Mutational analysis of a minibinder designed against SdhE

The target is the FAD assembly factor SdhE from Amaricoccus.

Target sequence: MDDATRLKRLRIRAWRRGIRELDLLLGPYADAQVAVVPQTEVFERMLSENDTEVYDWFMERTSAPEEYLDLVFKIREFHGKQPIGFPQ

Starting minibinder sequence: MSAFERLKKKIEIQYKYFKKEKEKIEKKLEESGGYDPELERLFEYMDFPDFFVDVLDAIDVEDFSDEEQEEIIDSLEEFFDEYMDLRREYYRRQ

The two are predicted to dock like this:
């Protein structure tokens, strides 16, 4: 599977999570950033994690594993001036 | 009919169904000022949201060649992007 096809698949998976707020957190990031950020493998692994656990990391209810800390920070940074989980 | 051909046909059928519903959806979006249970069902609970993931899950389970996977995912992305345009419009109006 080439890189372009892998990114298409990644984007589709990012937009359909078990939690709508997580869709809105990960989906726009995948659309805009995954192709230009060299964390595609880490992002793909995060999409395989349990959605409730991932959402708890972004809500700071639990600490993200060390391998995901930079990615969690970058996704928060992508969303900029808004609290995580808020609609635009 | 091969597994590949069956999956491609499933995508074609679902996309045709979506296209038939699209005119109705666009009309409701123009008329709607907020929450609409039919649109919410369509975007959150109907076959469309789960269908995209179901196709990707089928690729993971089946033994498709790289070229077959690329063709399936290209077709799915075309449908997904059109679906997401409508979904984004619905949530923008909330």
């Amino acid at each position: 599977m080439d890189d372009a096809t892998r990114l298409k698949r990644l984007r589709i998976r990012a937009w359909r999570r078990g939690i709508r707020e997580l869709d809105l957190l990960l989906g726009p990031y995948a659309d805009a950033q995954v192709a230009v950020v060299p964390q595609t493998e880490v992002f793909e692994r995060m999409l395989s994690e349990n959605d409730t656990e991932v959402y708890d990391w972004f809500m700071e209810r639990t600490s993200a594993p060390e391998e995901y800390l930079d990615l969690v920070f970058k996704i928060r940074e992508f969303h900029g001036k808004q609290p995580i989980g808020f609609p635009q | 009919m091969s597994a590949f051909e069956r999956l491609k046909k499933k995508i074609e059928i679902q996309y045709k169904y979506f296209k038939k519903e699209k005119e109705k959806i666009e009309k409701k979006l123009e008329e709607s000022g907020g929450y609409d249970p039919e649109l919410e069902r369509l975007f959150e609970y109907m076959d469309f949201p789960d269908f995209f993931v179901d196709v990707l899950d089928a690729i993971d389970v089946e033994d498709f060649s790289d070229e077959e996977q690329e063709e399936i995912i290209d077709s799915l992305e075309e449908f997904f992007d059109e679906y997401m345009d409508l979904r984004r419009e619905y949530y923008r109006r909330q």

All structures and effects described here are predictions, and none draws on a binding measurement.

The variant carrying L56E, I59L, D74R and L76I underperforms the starting design in silico by a wide margin. In the starting design, binder L56 on helix 3 rests against target R9, I12 and R13, while on helix 4 D74 pairs with target K8 and L76 meets target I12. The variant cannot be placed reliably. Putting a charge beside I12 and turning an arginine toward K8 are both plausible causes.

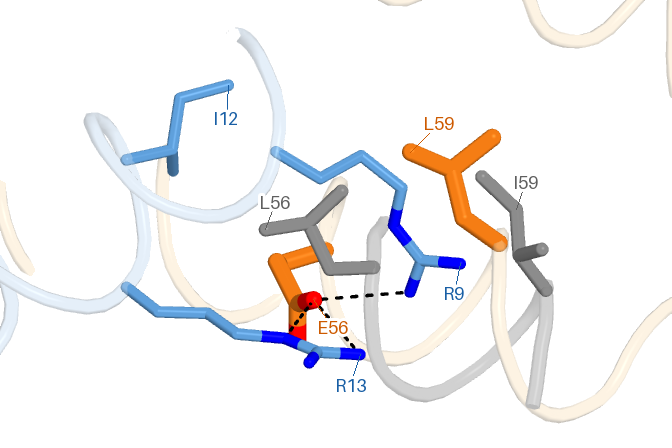
Binder mutations L56E and I59L beside target R9, I12 and R13, with old side chains in gray, new ones in orange and target residues in blue. Only one of the repeated predictions is pictured each time, with dashes for its possible hydrogen bonds; some don't hold up in repeat predictions, and the text doesn't count them.

With E44R, D50R, V53L and L56H, the modelled interface deteriorates sharply, and no dependable binding mode emerges. Binder D50 originally forms a salt bridge with target R16, against which V53 also lies. An arginine at position 50 may repel R16, and histidine is probably a poor substitute for leucine next to target I12.

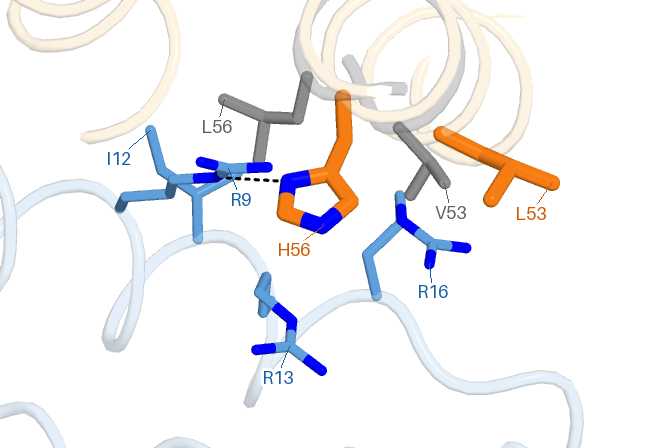
Binder mutations L56H and V53L with target R9, I12, R13 and R16.

Q69E alone performs on a par with the starting design, which remains the current lead. Binder Q69, on helix 4, lies against target M1, whereas the glutamate only grazes it. This contact with the tip of the target chain appears to contribute little.

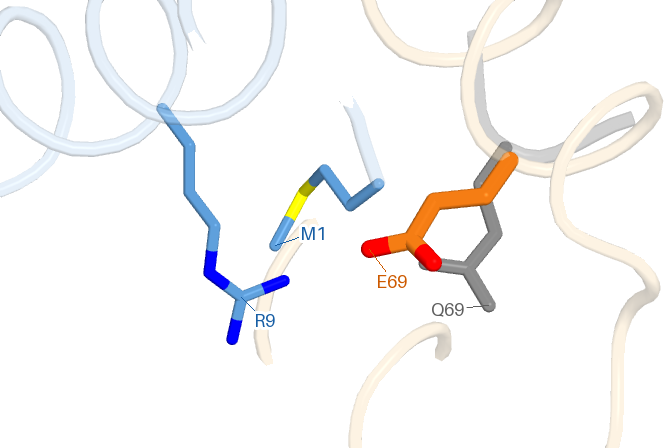
Binder mutation Q69E near target M1 and R9.

The combination of E44A, P49D, E70D and D81M underperforms in silico. Binder D49 gains a salt bridge to target R16, but neighbouring D50 loses its own. D70 hydrogen-bonds to target T5 yet stays near the like-charged D2. M81 touches target R11 without the former charge pairing, and binder R88 parts from target D31. The losses seem to outweigh the new polar contacts.

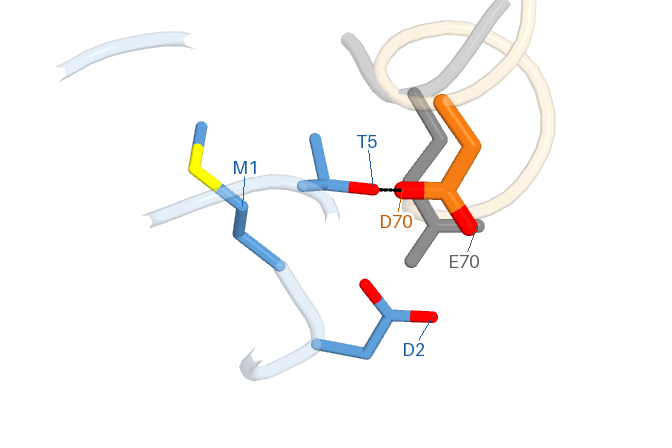
Binder mutation E70D with target M1, D2 and T5.

E44Q, F52Y, D60Q and E70T together cause the modelled interface to deteriorate. Binder Y52 sits more closely on target I12, and T70 hydrogen-bonds to target T5. However, binder D60 on helix 3 forms salt bridges with target R9 and R13, and glutamine keeps only a hydrogen bond to R13. Removing the acid between these arginines is a likely cost.

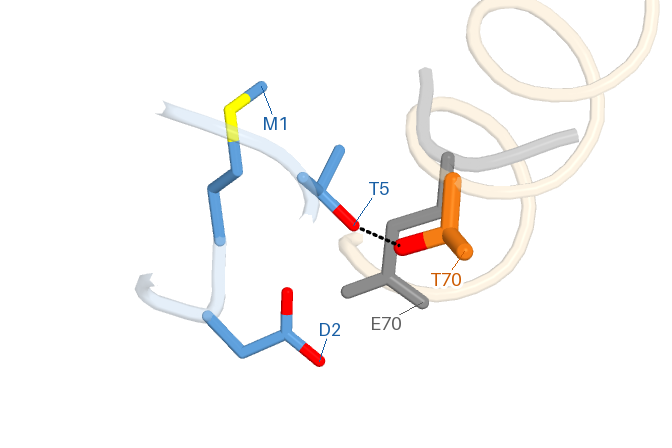
Binder mutation E70T with target M1, D2 and T5.

The single mutation Y91F leaves performance in silico essentially unchanged and is not retained. The ring, late in helix 4, still lies against target R20, although the tyrosine's hydrogen bond to R20 disappears, as does the salt bridge from binder E40. These polar contacts appear dispensable while the ring stays in place.

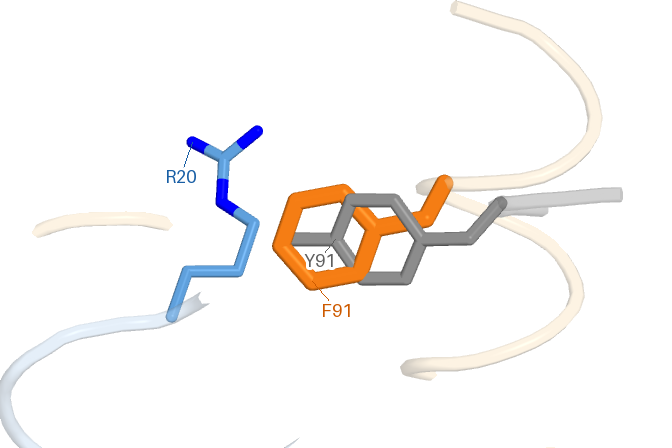
Binder mutation Y91F beside target R20.

A variant with D57H, E70M, D81Q and R87T underperforms the current lead. Binder M70 stays against target T5, but H57 and T87 give up the salt bridges to target R13 and D23, respectively, and Q81 offers target R11 only a hydrogen bond. Binder E40 and R88 also lose their partners, target R20 and D31. This widespread loss of charge pairing probably accounts for the result.

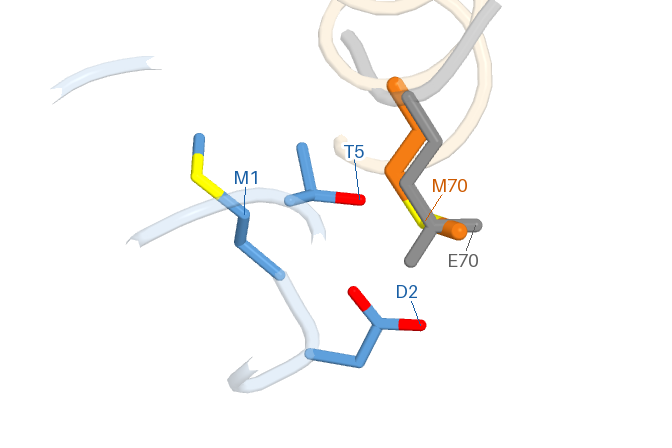
Binder mutation E70M with target M1, D2 and T5.

On introducing D57I, I59R, E77R and R88Y, the modelled interface deteriorates severely, leaving the binder's position uncertain. In the current lead, binder D57, E77 and R88 pair with target R13, R11 and D31, respectively. The variant removes those charges and adds arginines facing a target helix already rich in basic residues, which would be expected to repel them.

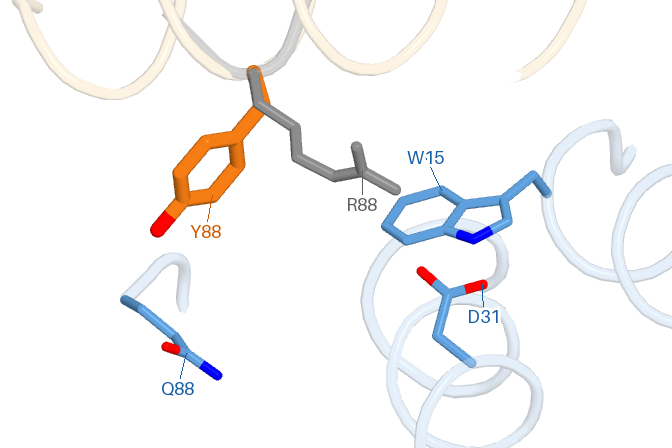
Binder mutation R88Y, superimposed on the earlier design's pose, with target W15, D31 and Q88.

The set L56W, D60Y, E70N and Y91D underperforms in silico, and the binder docks differently. W56 leaves the leucine's site at target R9, I12 and R13 for target W15, P28 and F86. Y60 hydrogen-bonds to target D31 in place of the original arginine pairing, and D91 no longer reaches target R20. The bulkier, less acidic helix 3 may suit its original site less well.

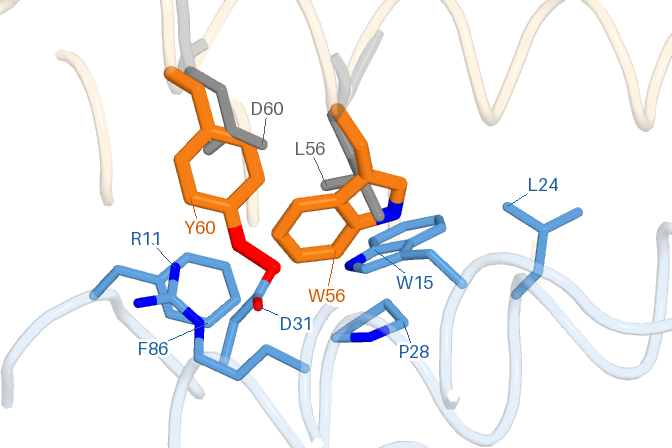
Binder mutations L56W and D60Y, with the old binder superimposed on the new pose, near target W15, P28, D31 and F86.

With E40Y, D81Q, R87F and Y91F, the modelled interface deteriorates. None of the new aromatic residues holds a stable contact, so the binder's links from E40 and Y91 to target R20, and from R87 to target D23, go unreplaced. Q81 again reduces the pairing with target R11 to a hydrogen bond. Since Y91F alone is neutral, the cost presumably lies in the other mutations or their combination.

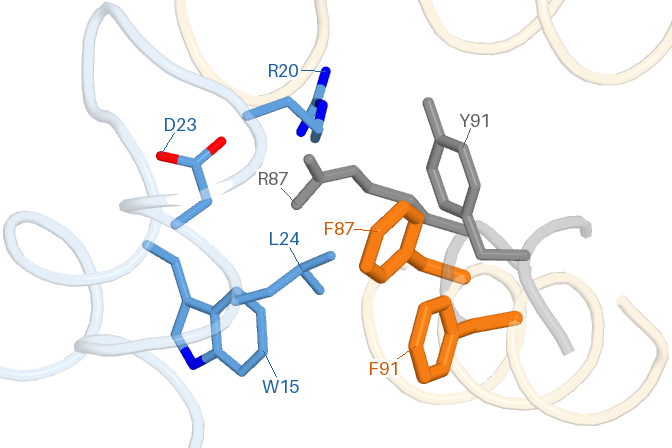
Binder mutations R87F and Y91F with target W15, R20, D23 and L24.

M84N alone outperforms the starting design in silico and becomes the current lead. Both methionine and asparagine at this helix 4 position contact target W15, but with asparagine, binder R88 one turn away also settles against the tryptophan. The shorter side chain may leave room for its neighbour to approach the indole ring while preserving its own contact.

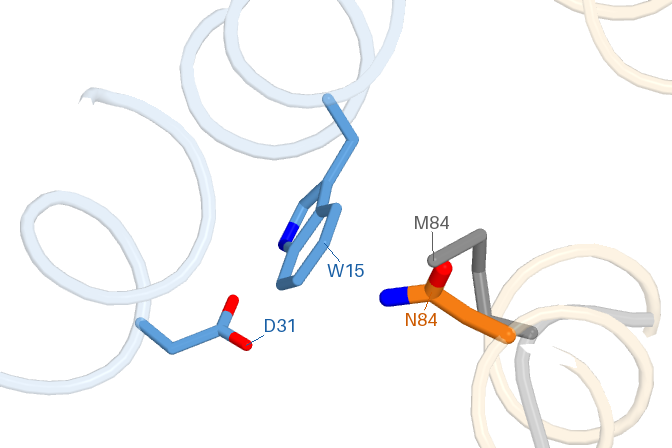
Binder mutation M84N with target W15 and D31.

Adding E77F gives a variant that roughly matches the current lead and is not kept. Binder E77 touches target K8 and forms a salt bridge with R11, whereas phenylalanine spreads across target K8, R11 and I12. Meanwhile, binder D81 and R87 lose their pairing with target R11 and D23, and I73 leaves target K8. Broader nonpolar contact seems to balance these losses.

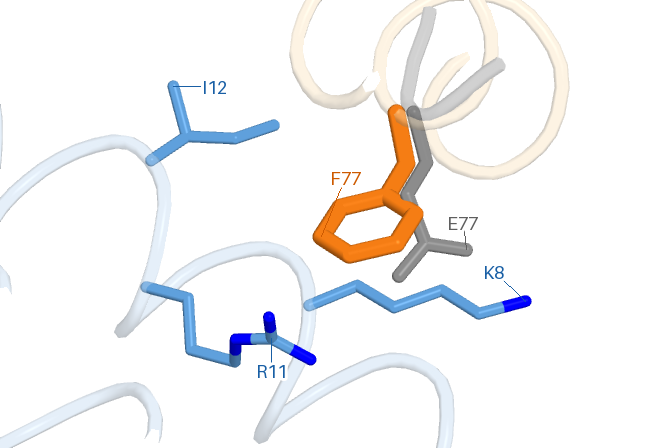
Binder mutation E77F with target K8, R11 and I12.

The variant bearing L56W, Q69Y, R87F and Y91Q underperforms heavily. Here binder W56 stays on target R9, I12 and R13, and Y69 hydrogen-bonds to R9, but the binder shifts, and its P49, D50 and V53 disengage from target R16. F87 meets target R20 and L24 at the expense of the arginine's bonds to D23 and the W15 backbone. The larger side chains may prevent the original seating.

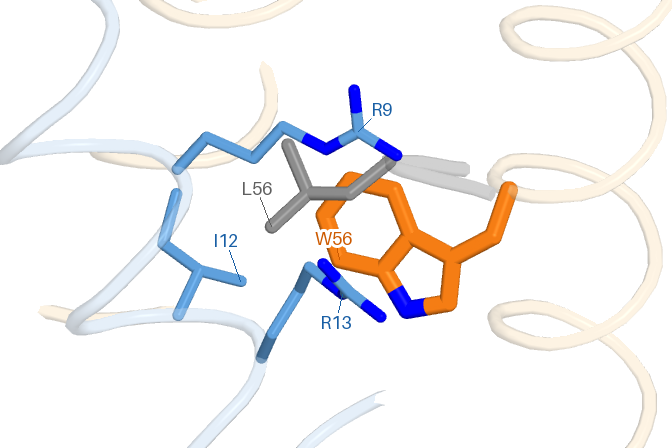
Binder mutation L56W, with the old binder superimposed on the new pose, beside target R9, I12 and R13.

D50G, F52K, F80Y and R87Q make the modelled interface deteriorate greatly, and no trustworthy arrangement is found. In the current lead, binder F52 and F80 both cover target I12, and F80 also meets W15. A lysine and a hydroxyl group may be poorly tolerated in this nonpolar patch. The charges that pair binder D50 with target R16 and binder R87 with target D23 are removed as well.

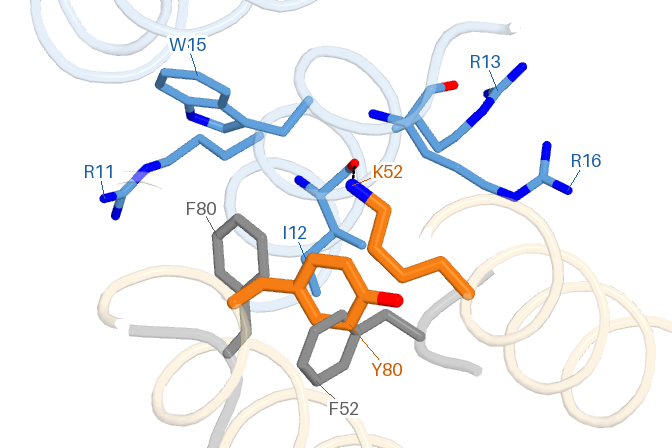
Binder mutations F80Y and F52K with target R11, I12, R13, W15 and R16.

Binder mutations K8L, E70K, E77F and R88K jointly outperform the current lead and are carried forward with M84N. K70 removes an acid from beside target D2, F77 again covers target K8, R11 and I12, and K88 preserves the contacts with target W15 and D31. Binder L8, on helix 1, has no lasting target contact. As E77F alone is neutral, the gain probably needs at least one of the others, perhaps through relief of repulsion at D2.

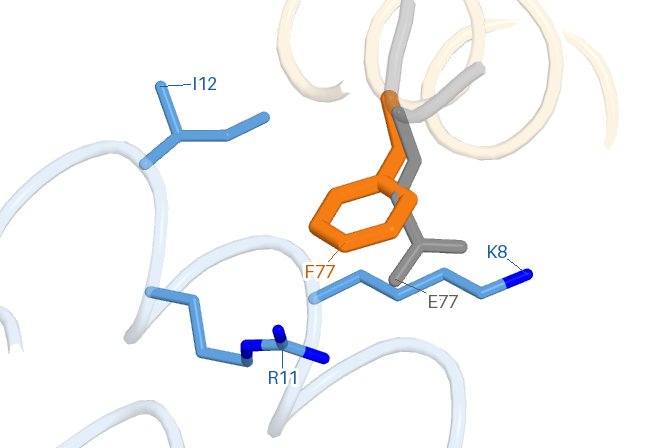
Binder mutation E77F shown against target K8, R11 and I12.

F52W makes no appreciable difference in silico, so the current lead stands. Binder F52 now only skims target I12, while tryptophan reaches both I12 and R16. Binder D47 gains a salt bridge to R16, but P49 and V53 lose contact with it, suggesting that contacts around this arginine are merely redistributed.

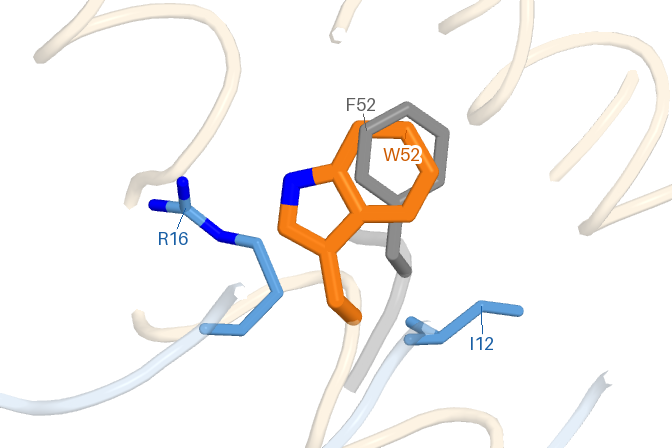
Binder mutation F52W with target I12 and R16.

With D50E, L56Q, D66E and L76S, the modelled interface deteriorates. Binder Q56 hydrogen-bonds to target R9 and still meets I12, but no longer lies against R13, which also loses its salt bridges to binder D57 and D60. The small S76 scarcely reaches target I12. The new hydrogen bonding apparently cannot replace the leucines' nonpolar cover and the charge pairing around R13.

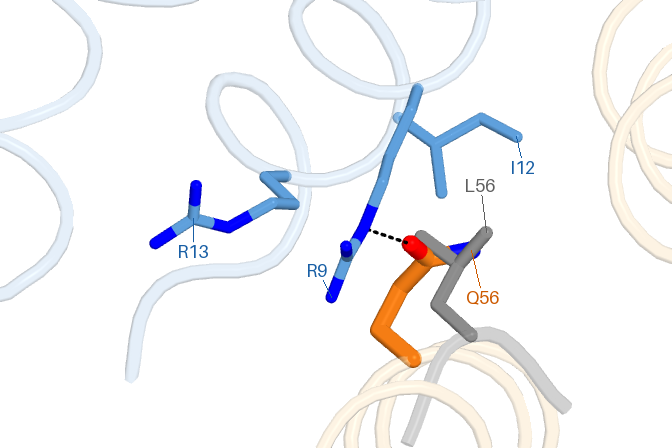
Binder mutation L56Q with target R9, I12 and R13.

With E44M, P49S, V53I and D85E, the modelled interface improves, and this variant becomes the current lead. Binder M44, on helix 2, gives up a salt bridge to target R20 but stays against it, and no longer places an acid near target D23. On helix 3, S49 hydrogen-bonds to target R16, and I53 extends the valine's contact with R16 to include R13. E85 makes no persistent contact. Any of the interface changes could contribute.

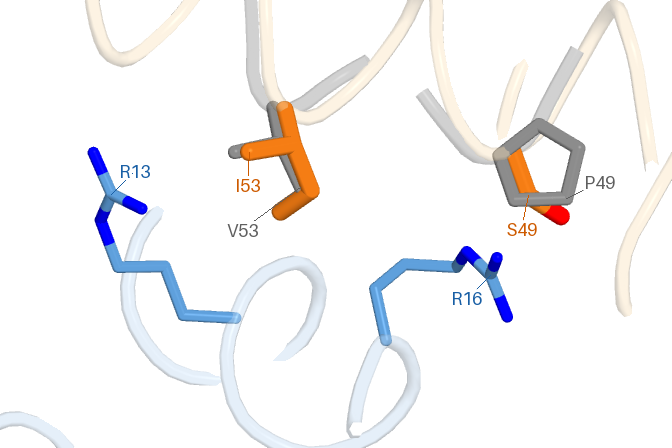
Binder mutations V53I and P49S with target R13 and R16.

The combination of F52M, N84S, K88G and R92F underperforms by a large margin. Binder M52 gains contact with target I12, and F92 with target P28. However, S84 and G88 both lose hold of target W15, and the salt bridge from position 88 to target D31 disappears. Uncovering the tryptophan is a likely cause, and glycine may also destabilize helix 4.

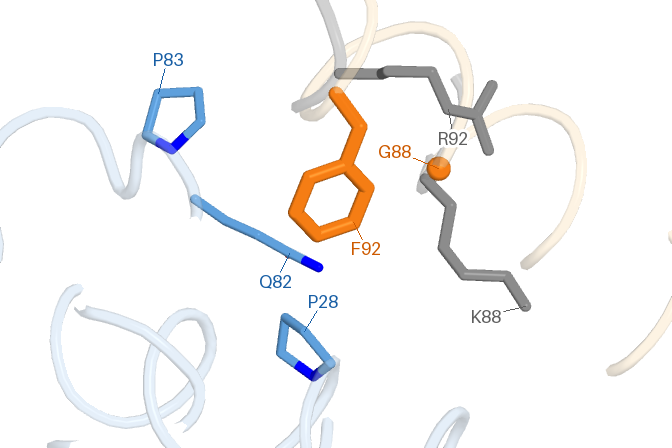
Binder mutations R92F and K88G, with the old binder superimposed on the new pose, near target P28, Q82 and P83.

The best design overall carries K8L, E44M, P49S, V53I, E70K, E77F, M84N, D85E and R88K, and it far outperforms the starting design in silico.

Final minibinder sequence: MSAFERLLKKIEIQYKYFKKEKEKIEKKLEESGGYDPELERLFMYMDFSDFFIDVLDAIDVEDFSDEEQKEIIDSLFEFFDEYNELRKEYYRRQ

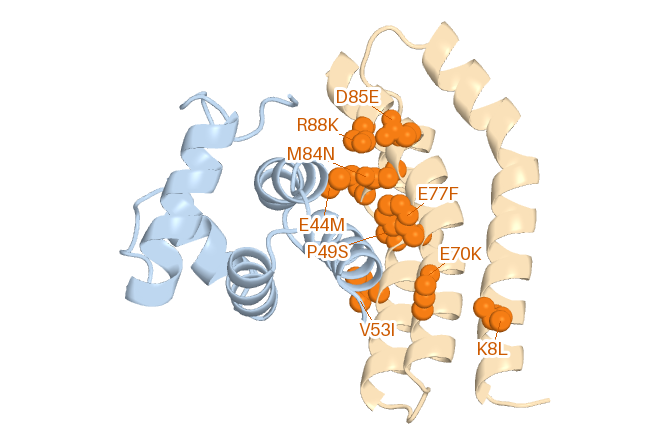
The final complex, with the target in pale blue, the binder in pale orange and side chains that differ from the start as orange spheres.

The predictions favor a binder that covers target I12 and W15 with nonpolar side chains from helices 3 and 4, here L56, L76, F77 and F80. Every variant replacing binder L56, whether with a charged, polar or larger residue, underperforms, although each also carries other mutations. Beside target W15, the models prefer asparagine to methionine at binder position 84, the only gain traced to a single mutation. They also favor a long basic residue at position 88 that touches W15 and pairs with target D31.

Around this core, the predictions favor acids facing the target's basic helix, with binder D57 and D60 at target R9 and R13, and binder D74 at target K8. Near target D2 and D23, they favor basic or neutral residues, as in binder K70, R87 and M44. Binder S49 and I53 suit target R16, and an aromatic ring at position 91 suits target R20. Changes to avoid, as inferred from variants with several mutations, are positive charges facing the target's basic helix, polar groups around target I12, replacement of binder D57, D60 or R87, and very small side chains beside target W15.